# Fitting a nanobody to a methionine-rich surface of an SCP2 domain

A surface rich in methionine poses an awkward chemical problem. Its flexible, greasy side chains offer area to bury but little direction, while the polar groups around them need suitable partners if they are taken out of water. The target here, an SCP2 domain-containing protein from Burkholderia, presented such a site, with helical methionines and valines bordered by loops carrying aspartates and lysines.

Target sequence: MNAVDALQQLPTLYRGGDHVNKTIQFDISQPTYLRIRDGQCSAVEGQADDADLTLRLSDDDLVDLLSGKLDSTMAVMSGKLKLSGDVMLAQQIETLFDTKSLL

Starting nanobody (VHH) sequence: QVQLVESGGGLVQAGGSLRLSCAASGRTDGIIAMGWFRQAPGKEREFVAVVSVGSGRTDYAHSVKGRFTISRDNAKNTVYLQMNSLKPEDTAVYYCAVDNYSPDNELERYWGQGTQVTVSS

Backbone model:
């Protein structure tokens, strides 16, 4: 599974609830963002104008992060992952999505 | 604010070992990762090793895997770097680093002053 395919699958794994209205940009080789509005999540290729959080990382590191092979706190320190924006939202990603089902 | 104090650097022959220590003090409740970087003369500072405070998982730069071990004393907010099988290429100033979650929900990195490690052939 490549990085874009993984991001396109995440909306089907969205847990819902909690009145989250956020946009999460992933700056990978093909930039892609997740848009969460009114309990719905969609994935859109491209750059969002209104991203609340941006994650910059390689395609391979994104796949490793989503599969649990790469720890996010270690990825930030090692430089594999660069964050900008709402850091609290970054900590919520595992809560918002059933990433264990992503294989 | 977080203050970092490194110790344990020095001169050692190739094949030898050193253990670096770094104690964190101040506002340490928000520390989520602790690690080591190094900077050789004329080079950019590079990542060496990290430990996650929450999970205890570790990761290493490829050049040091199998030779260096990072560990943490949870009770004292102290991180260690055990360096075995040292090579002249390991000669650098070694810096302790922490990633700390600020009261404003910003992730901040703090650095120590550095400790010199010199590996002679």
């Amino acid at each position: 599974m490549n990085a874009v395919d993984a991001l396109q699958q995440l909306p089907t794994l969205y847990r819902g609830g909690d009145h989250v209205n956020k946009t999460i940009q992933f700056d990978i080789s093909q930039p892609t963002y997740l848009r969460i509005r009114d309990g719905q999540c969609s994935a859109v290729e491209g750059q969002a104008d209104d991203a609340d959080l941006t994650l910059r990382l390689s395609d391979d590191d994104l796949v490793d992060l989503l599969s649990g092979k790469l720890d996010s706190t270690m990825a930030v320190m090692s430089g594999k992952l660069k964050l900008s924006g709402d850091v609290m939202l970054a900590q919520q990603i595992e809560t918002l999505f059933d990433t264990k089902s992503l294989l | 604010q977080v203050q970092l104090v490194e110790s344990g650097g020095g001169l050692v022959q190739a094949g030898g070992s050193l253990r670096l220590s770094c104690a964190a003090s101040g506002r340490t409740d928000g520390i989520i990762a602790m690690g080591w970087f190094r900077q050789a003369p004329g080079k950019e500072r590079e990542f060496v090793a990290v430990v996650s405070v929450g999970s205890g998982r570790t990761d290493y730069a490829h050049s040091v895997k199998g030779r260096f071990t990072i560990s943490r004393d949870n009770a004292k907010n102290t991180v260690y770097l055990q360096m075995n099988s040292l090579k002249p290429e390991d000669t650098a100033v070694y810096y302790c680093a922490v990633d700390n979650y600020s009261p404003d929900n910003e992730l901040e990195r703090y650095w120590g002053q550095g400790t010199q490690v010199t590996v002679s052939s």

The structures and outcomes described here are model predictions and were not tested experimentally. Nanobody numbering runs sequentially along the chain and follows no antibody scheme. Each mutant was made from, and compared with, the best design at that point, called the parent sequence.

## CDR1 and CDR2 at the methionine helix

V50->I in CDR2 was predicted to be severely damaging. The binder's V50 had rested against target M74 and M77, whereas the mutant could not be placed reliably on the target. Isoleucine adds just one carbon, which suggested that the space was already full.

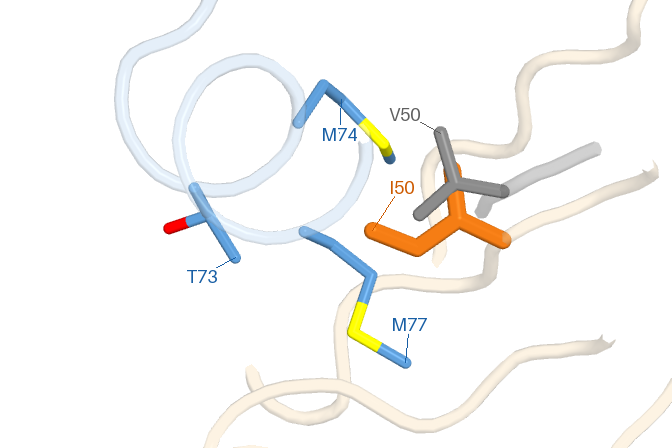
V50->I beside target T73, M74 and M77, with the old side chain gray, the new one orange and target residues blue. Dashes in these pictures mark polar contacts in a single prediction; some don't hold up in repeat predictions, and the text doesn't count them.

A33->Q in CDR1 came out far behind in the prediction. The alanine had only grazed target T73 and M77, and the glutamine gave no dependable model of the complex. A long polar side chain may have been hard to accommodate so near the helix.

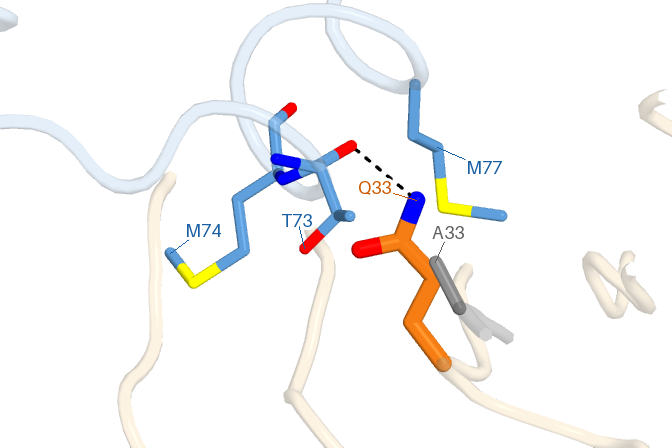
A33->Q with target T73, M74 and M77.

S52->K in CDR2 was predicted to stabilize the complex. The serine had hydrogen-bonded to target T73 and touched M74. Lysine gave up that bond, but lay against D71, T73 and M74 and formed a salt bridge with D71. Its hydrocarbon stem and charged tip probably suited this boundary between greasy and acidic surface. K52 entered the parent sequence.

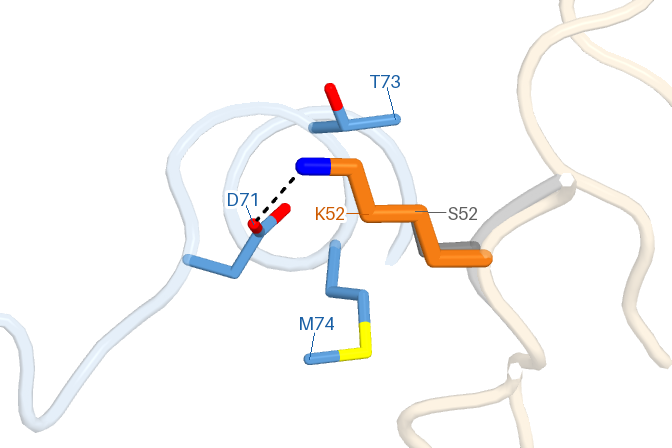
S52->K with target D71, T73 and M74.

G35->D in CDR1 was computed to be highly unfavorable. The glycine had been in marginal contact with target M77, and the mutant had no reliable binding arrangement. Aspartate would have brought both bulk and charge next to a nonpolar side chain, a likely mismatch.

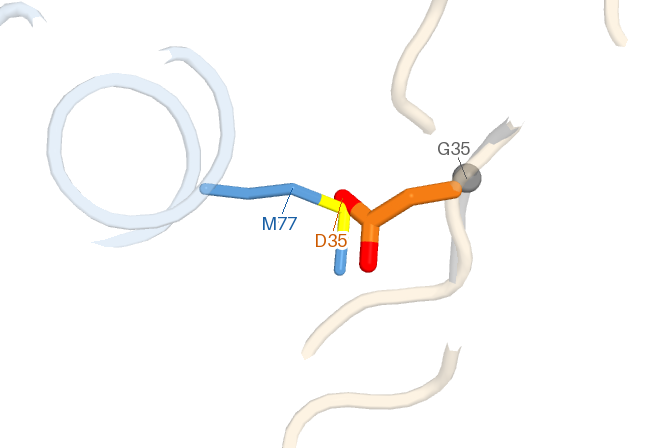
G35->D, laid onto the earlier design's pose, with target M77.

R57->Q in CDR2 was predicted to be tolerated, with essentially no change. Arginine had hydrogen-bonded to the backbone of target G68 and K69 and leaned on M74, while glutamine kept only the M74 contact. Those backbone bonds apparently added little, perhaps because water could replace them. The parent sequence retained R57.

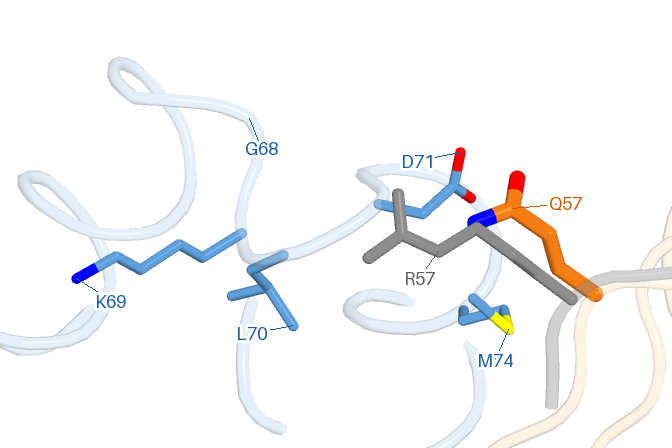
R57->Q with target G68, K69, L70, D71 and M74.

## CDR3 and the neighboring CDR1

Y101->N in CDR3 came out about level in the prediction. Tyrosine had covered target M88 and Q91 and hydrogen-bonded to Q91; the smaller asparagine touched V87 instead. Meanwhile, binder N105 gained contact with V87 and hydrogen bonds to D86 and the V87 backbone, which may have offset the loss of the ring. Y101 stayed.

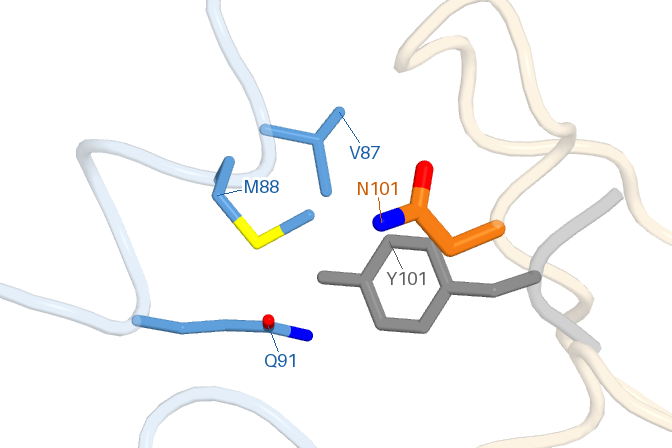
Y101->N with target V87, M88 and Q91.

D99->N, also in CDR3, was predicted to weaken binding. Both side chains lay against target M77, but in the mutant, binder R109 traded its packing against M77 for a hydrogen bond to that residue's backbone. Since the mutation removed charge while preserving shape, the carboxylate may have helped to organize the loop.

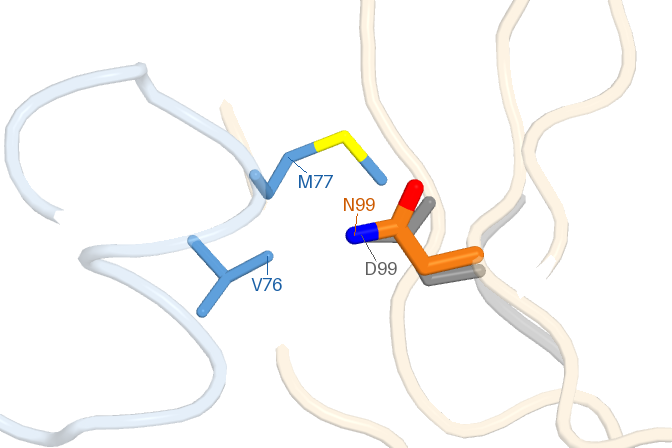
D99->N with target V76 and M77.

A33->Q, now made in the parent sequence containing K52, was computed to be unfavorable. Where alanine had touched target M77, glutamine contacted T73, M74 and M77 and hydrogen-bonded to T73 and to the backbone of T73 and M74. Binder K52 also switched from packing against T73 to hydrogen-bonding with it. The added contacts did not explain the setback, though crowding or the cost of burying an amide would fit both attempts at this mutation.

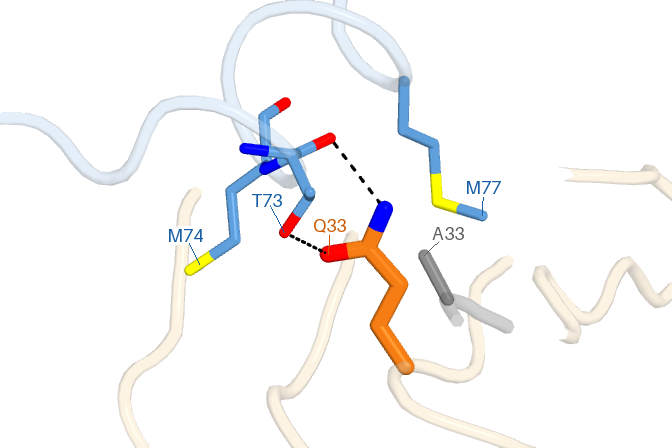
A33->Q in the K52 background, with target T73, M74 and M77.

L107->I in CDR3 was predicted to be advantageous. Leucine had scarcely reached target V76 and V87, whereas isoleucine settled against V87. Binder N105 also gained contact with D86 and hydrogen bonds to D86 and the V87 backbone. Moving the branch closer to the main chain may have seated the loop better without changing size or polarity. I107 joined K52 in the parent sequence.

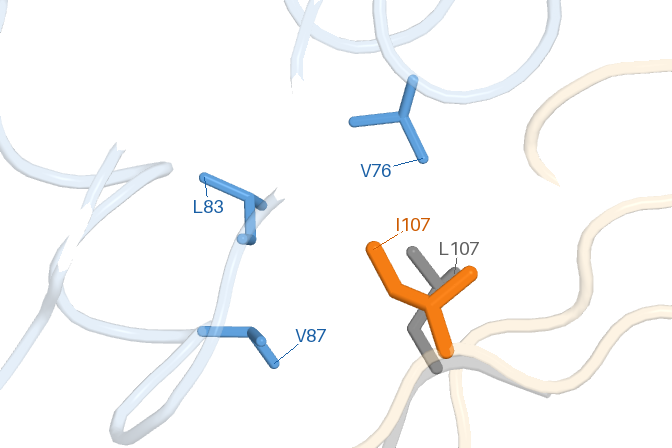
L107->I with target V76, L83 and V87.

## Around M77 and K80

D99->T was predicted to destabilize the complex greatly. The aspartate had adjoined target M77, but with threonine no trustworthy complex emerged. Like asparagine, threonine lacks the negative charge, and its branched shape may have further disturbed CDR3.

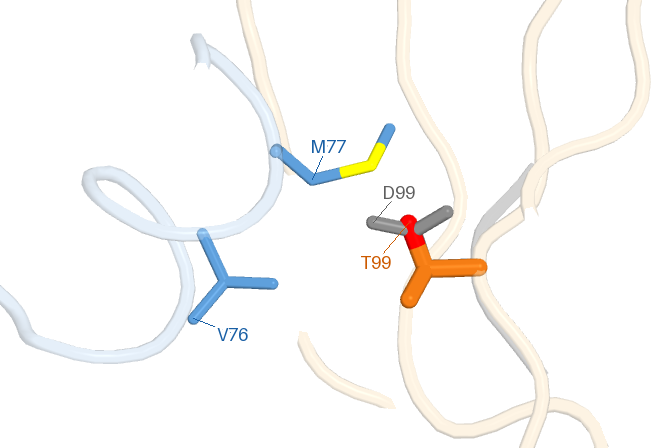
D99->T with target V76 and M77.

For V50->W, the prediction was a sharp weakening of binding. Valine's fit against target M74 and M77 gave way to an uncertain placement of the whole nanobody. An aromatic ring can pair well with methionine, but there was probably no room for one here.

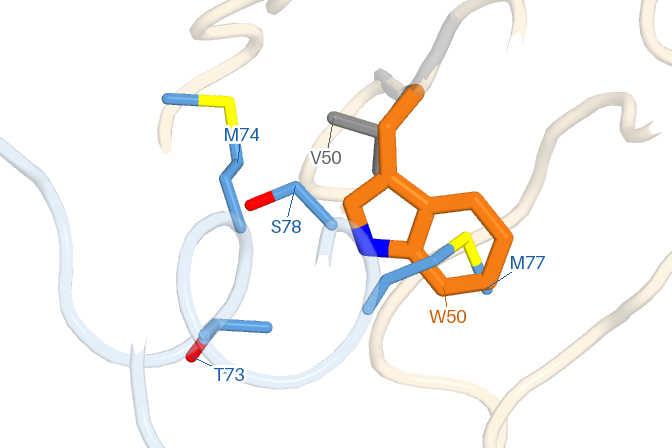
V50->W, laid onto the earlier design's pose, with target T73, M74, M77 and S78.

D99->S also fell far behind in the prediction, leaving no credible arrangement in place of the aspartate's contact with target M77. Serine is small and unbranched, so crowding could not be the common explanation at position 99. All three replacements had lost the carboxylate, although the contacts with the target did not show why it mattered.

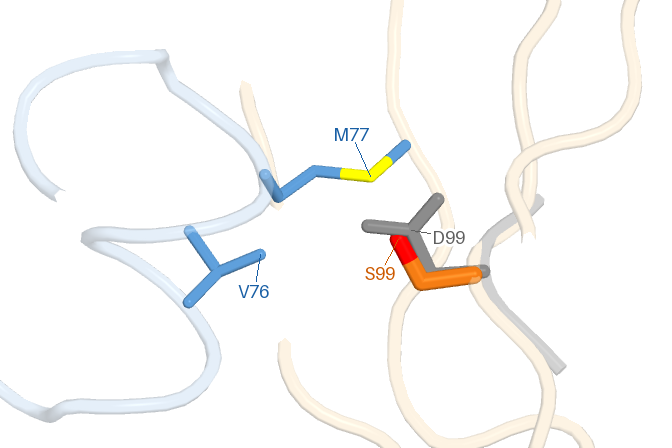
D99->S with target V76 and M77.

D59->N in CDR2 was computed to be strongly unfavorable. Aspartate had formed a salt bridge with target K80, while asparagine only brushed M74 and K80. Binder F47 also lost contact with M77, and N105 lost its hydrogen bonds to the backbone of V87 and M88, though R109 gained one to the M77 backbone. Such widespread effects from a neutral residue of similar shape suggested that the charge pair helped to orient the nanobody.

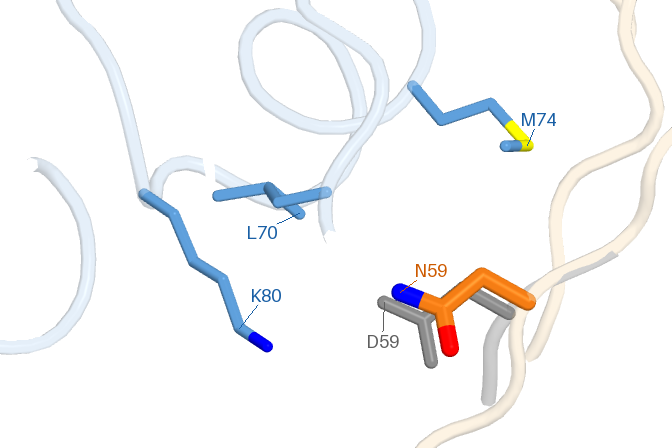
D59->N with target L70, M74 and K80.

V50->R was predicted to be very damaging. The mutant had no convincing position on the target, so nothing could be identified to replace valine's contacts with M74 and M77. Burying a charge there would be costly, but greater size was the feature that arginine shared with isoleucine and tryptophan.

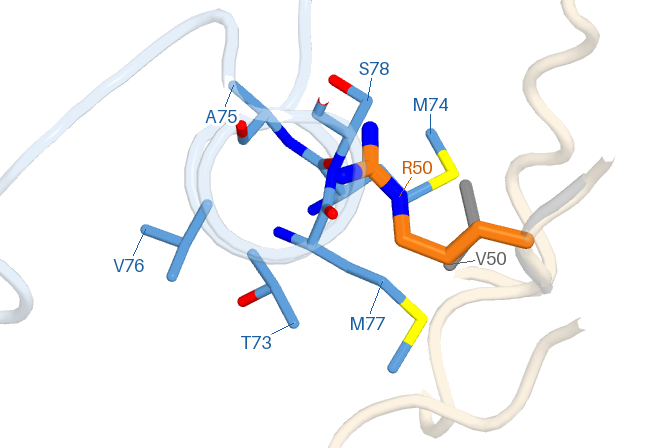
V50->R, laid onto the earlier design's pose, with target T73, M74, A75, V76, M77 and S78.

With G35->T, the complex was predicted to be greatly destabilized. Glycine had sat just within reach of target M77, and the threonine mutant could not be modelled with confidence. Because a neutral side chain fared as poorly as aspartate, lack of space or a backbone need for glycine seemed likelier than charge alone.

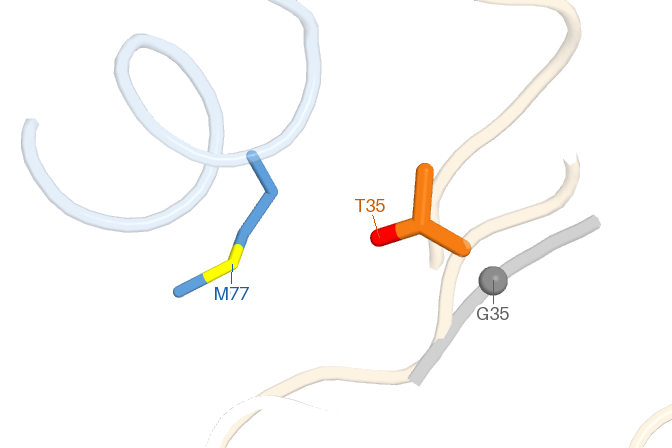
G35->T with target M77.

## The polar rim

I32->Q in CDR1 was predicted to strengthen binding. Isoleucine had lain against target T73, whereas glutamine hydrogen-bonded to target Q91. Nearby, binder Y101 moved its contact from V87 to T73, which K52 no longer touched, while A33 and I107 gained packing against M77 and V76, respectively. An amide probably suited this polar edge and may have let its neighbors settle more closely. Q32 was carried into the parent sequence.

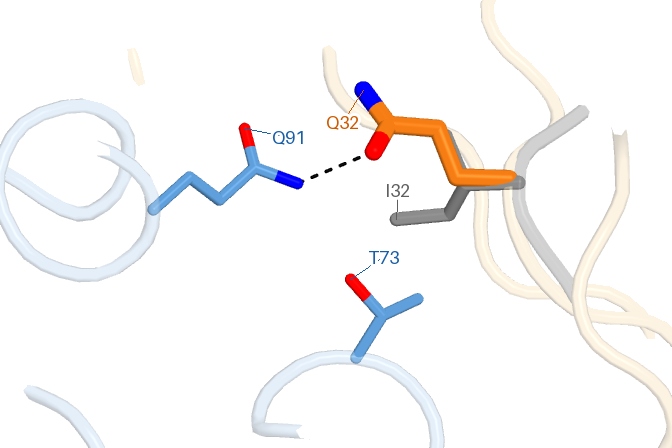
I32->Q with target T73 and Q91.

D59->R came out far behind in the prediction. The salt bridge with target K80 disappeared, and arginine instead touched L70 and hydrogen-bonded to the K69 backbone. Binder Y101 lost contact with T73, and N105 lost its bond to the V87 backbone. Repulsion from K80 may have contributed, but the asparagine mutant suggested that losing the negative charge was enough.

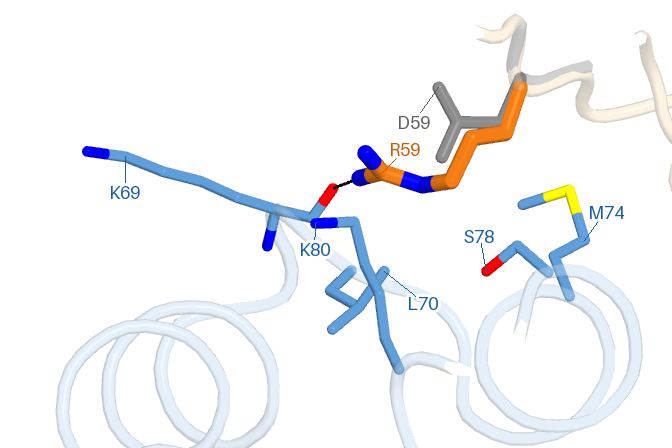
D59->R with target K69, L70, M74, S78 and K80.

## The resulting interface

The best design combined I32->Q + S52->K + L107->I. It came out far ahead of the starting nanobody in the prediction, and its interface was modelled with confidence.

Final nanobody sequence: QVQLVESGGGLVQAGGSLRLSCAASGRTDGIQAMGWFRQAPGKEREFVAVVKVGSGRTDYAHSVKGRFTISRDNAKNTVYLQMNSLKPEDTAVYYCAVDNYSPDNEIERYWGQGTQVTVSS

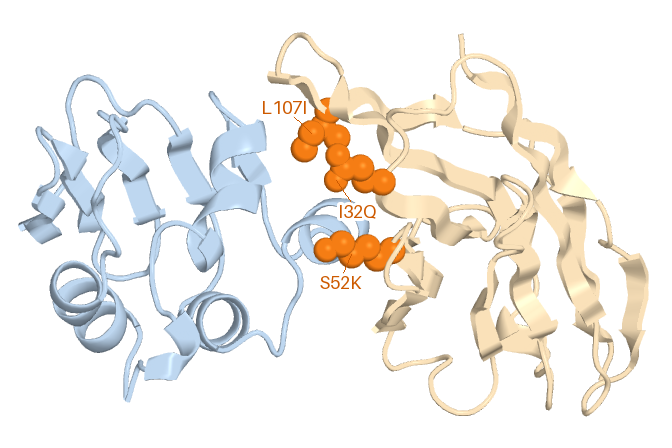
The whole final complex, with the target pale blue, the binder pale orange and side chains that differ from the start shown as orange spheres.

## What this target wants from a binder

At the center, the predictions favored a close fit around target M74 and M77. Binder V50 met both, and A33, D99, R109 and the framework rings F37 and F47 surrounded M77, although the last three were never varied. Compact residues were preferred here: alanine at 33, glycine at 35 and valine at 50. Position 99 favored aspartate over every neutral replacement tried.

Around that center, the predictions favored complementary chemistry: a negative charge at binder 59 for target K80, lysine at 52 for D71, glutamine at 32 for Q91, and isoleucine at 107 against V76 and V87. Binder N105 bonded to D86 and the adjoining backbone but was not itself tested. Positions 57 and 101 each accepted a smaller amide without gain.

The predictions argued against enlarging binder residues 33, 35 or 50, removing the charge at 59 or 99, and judging a mutation by its added hydrogen bonds alone. They favored preserving the snug center and refining the charge and shape of its rim.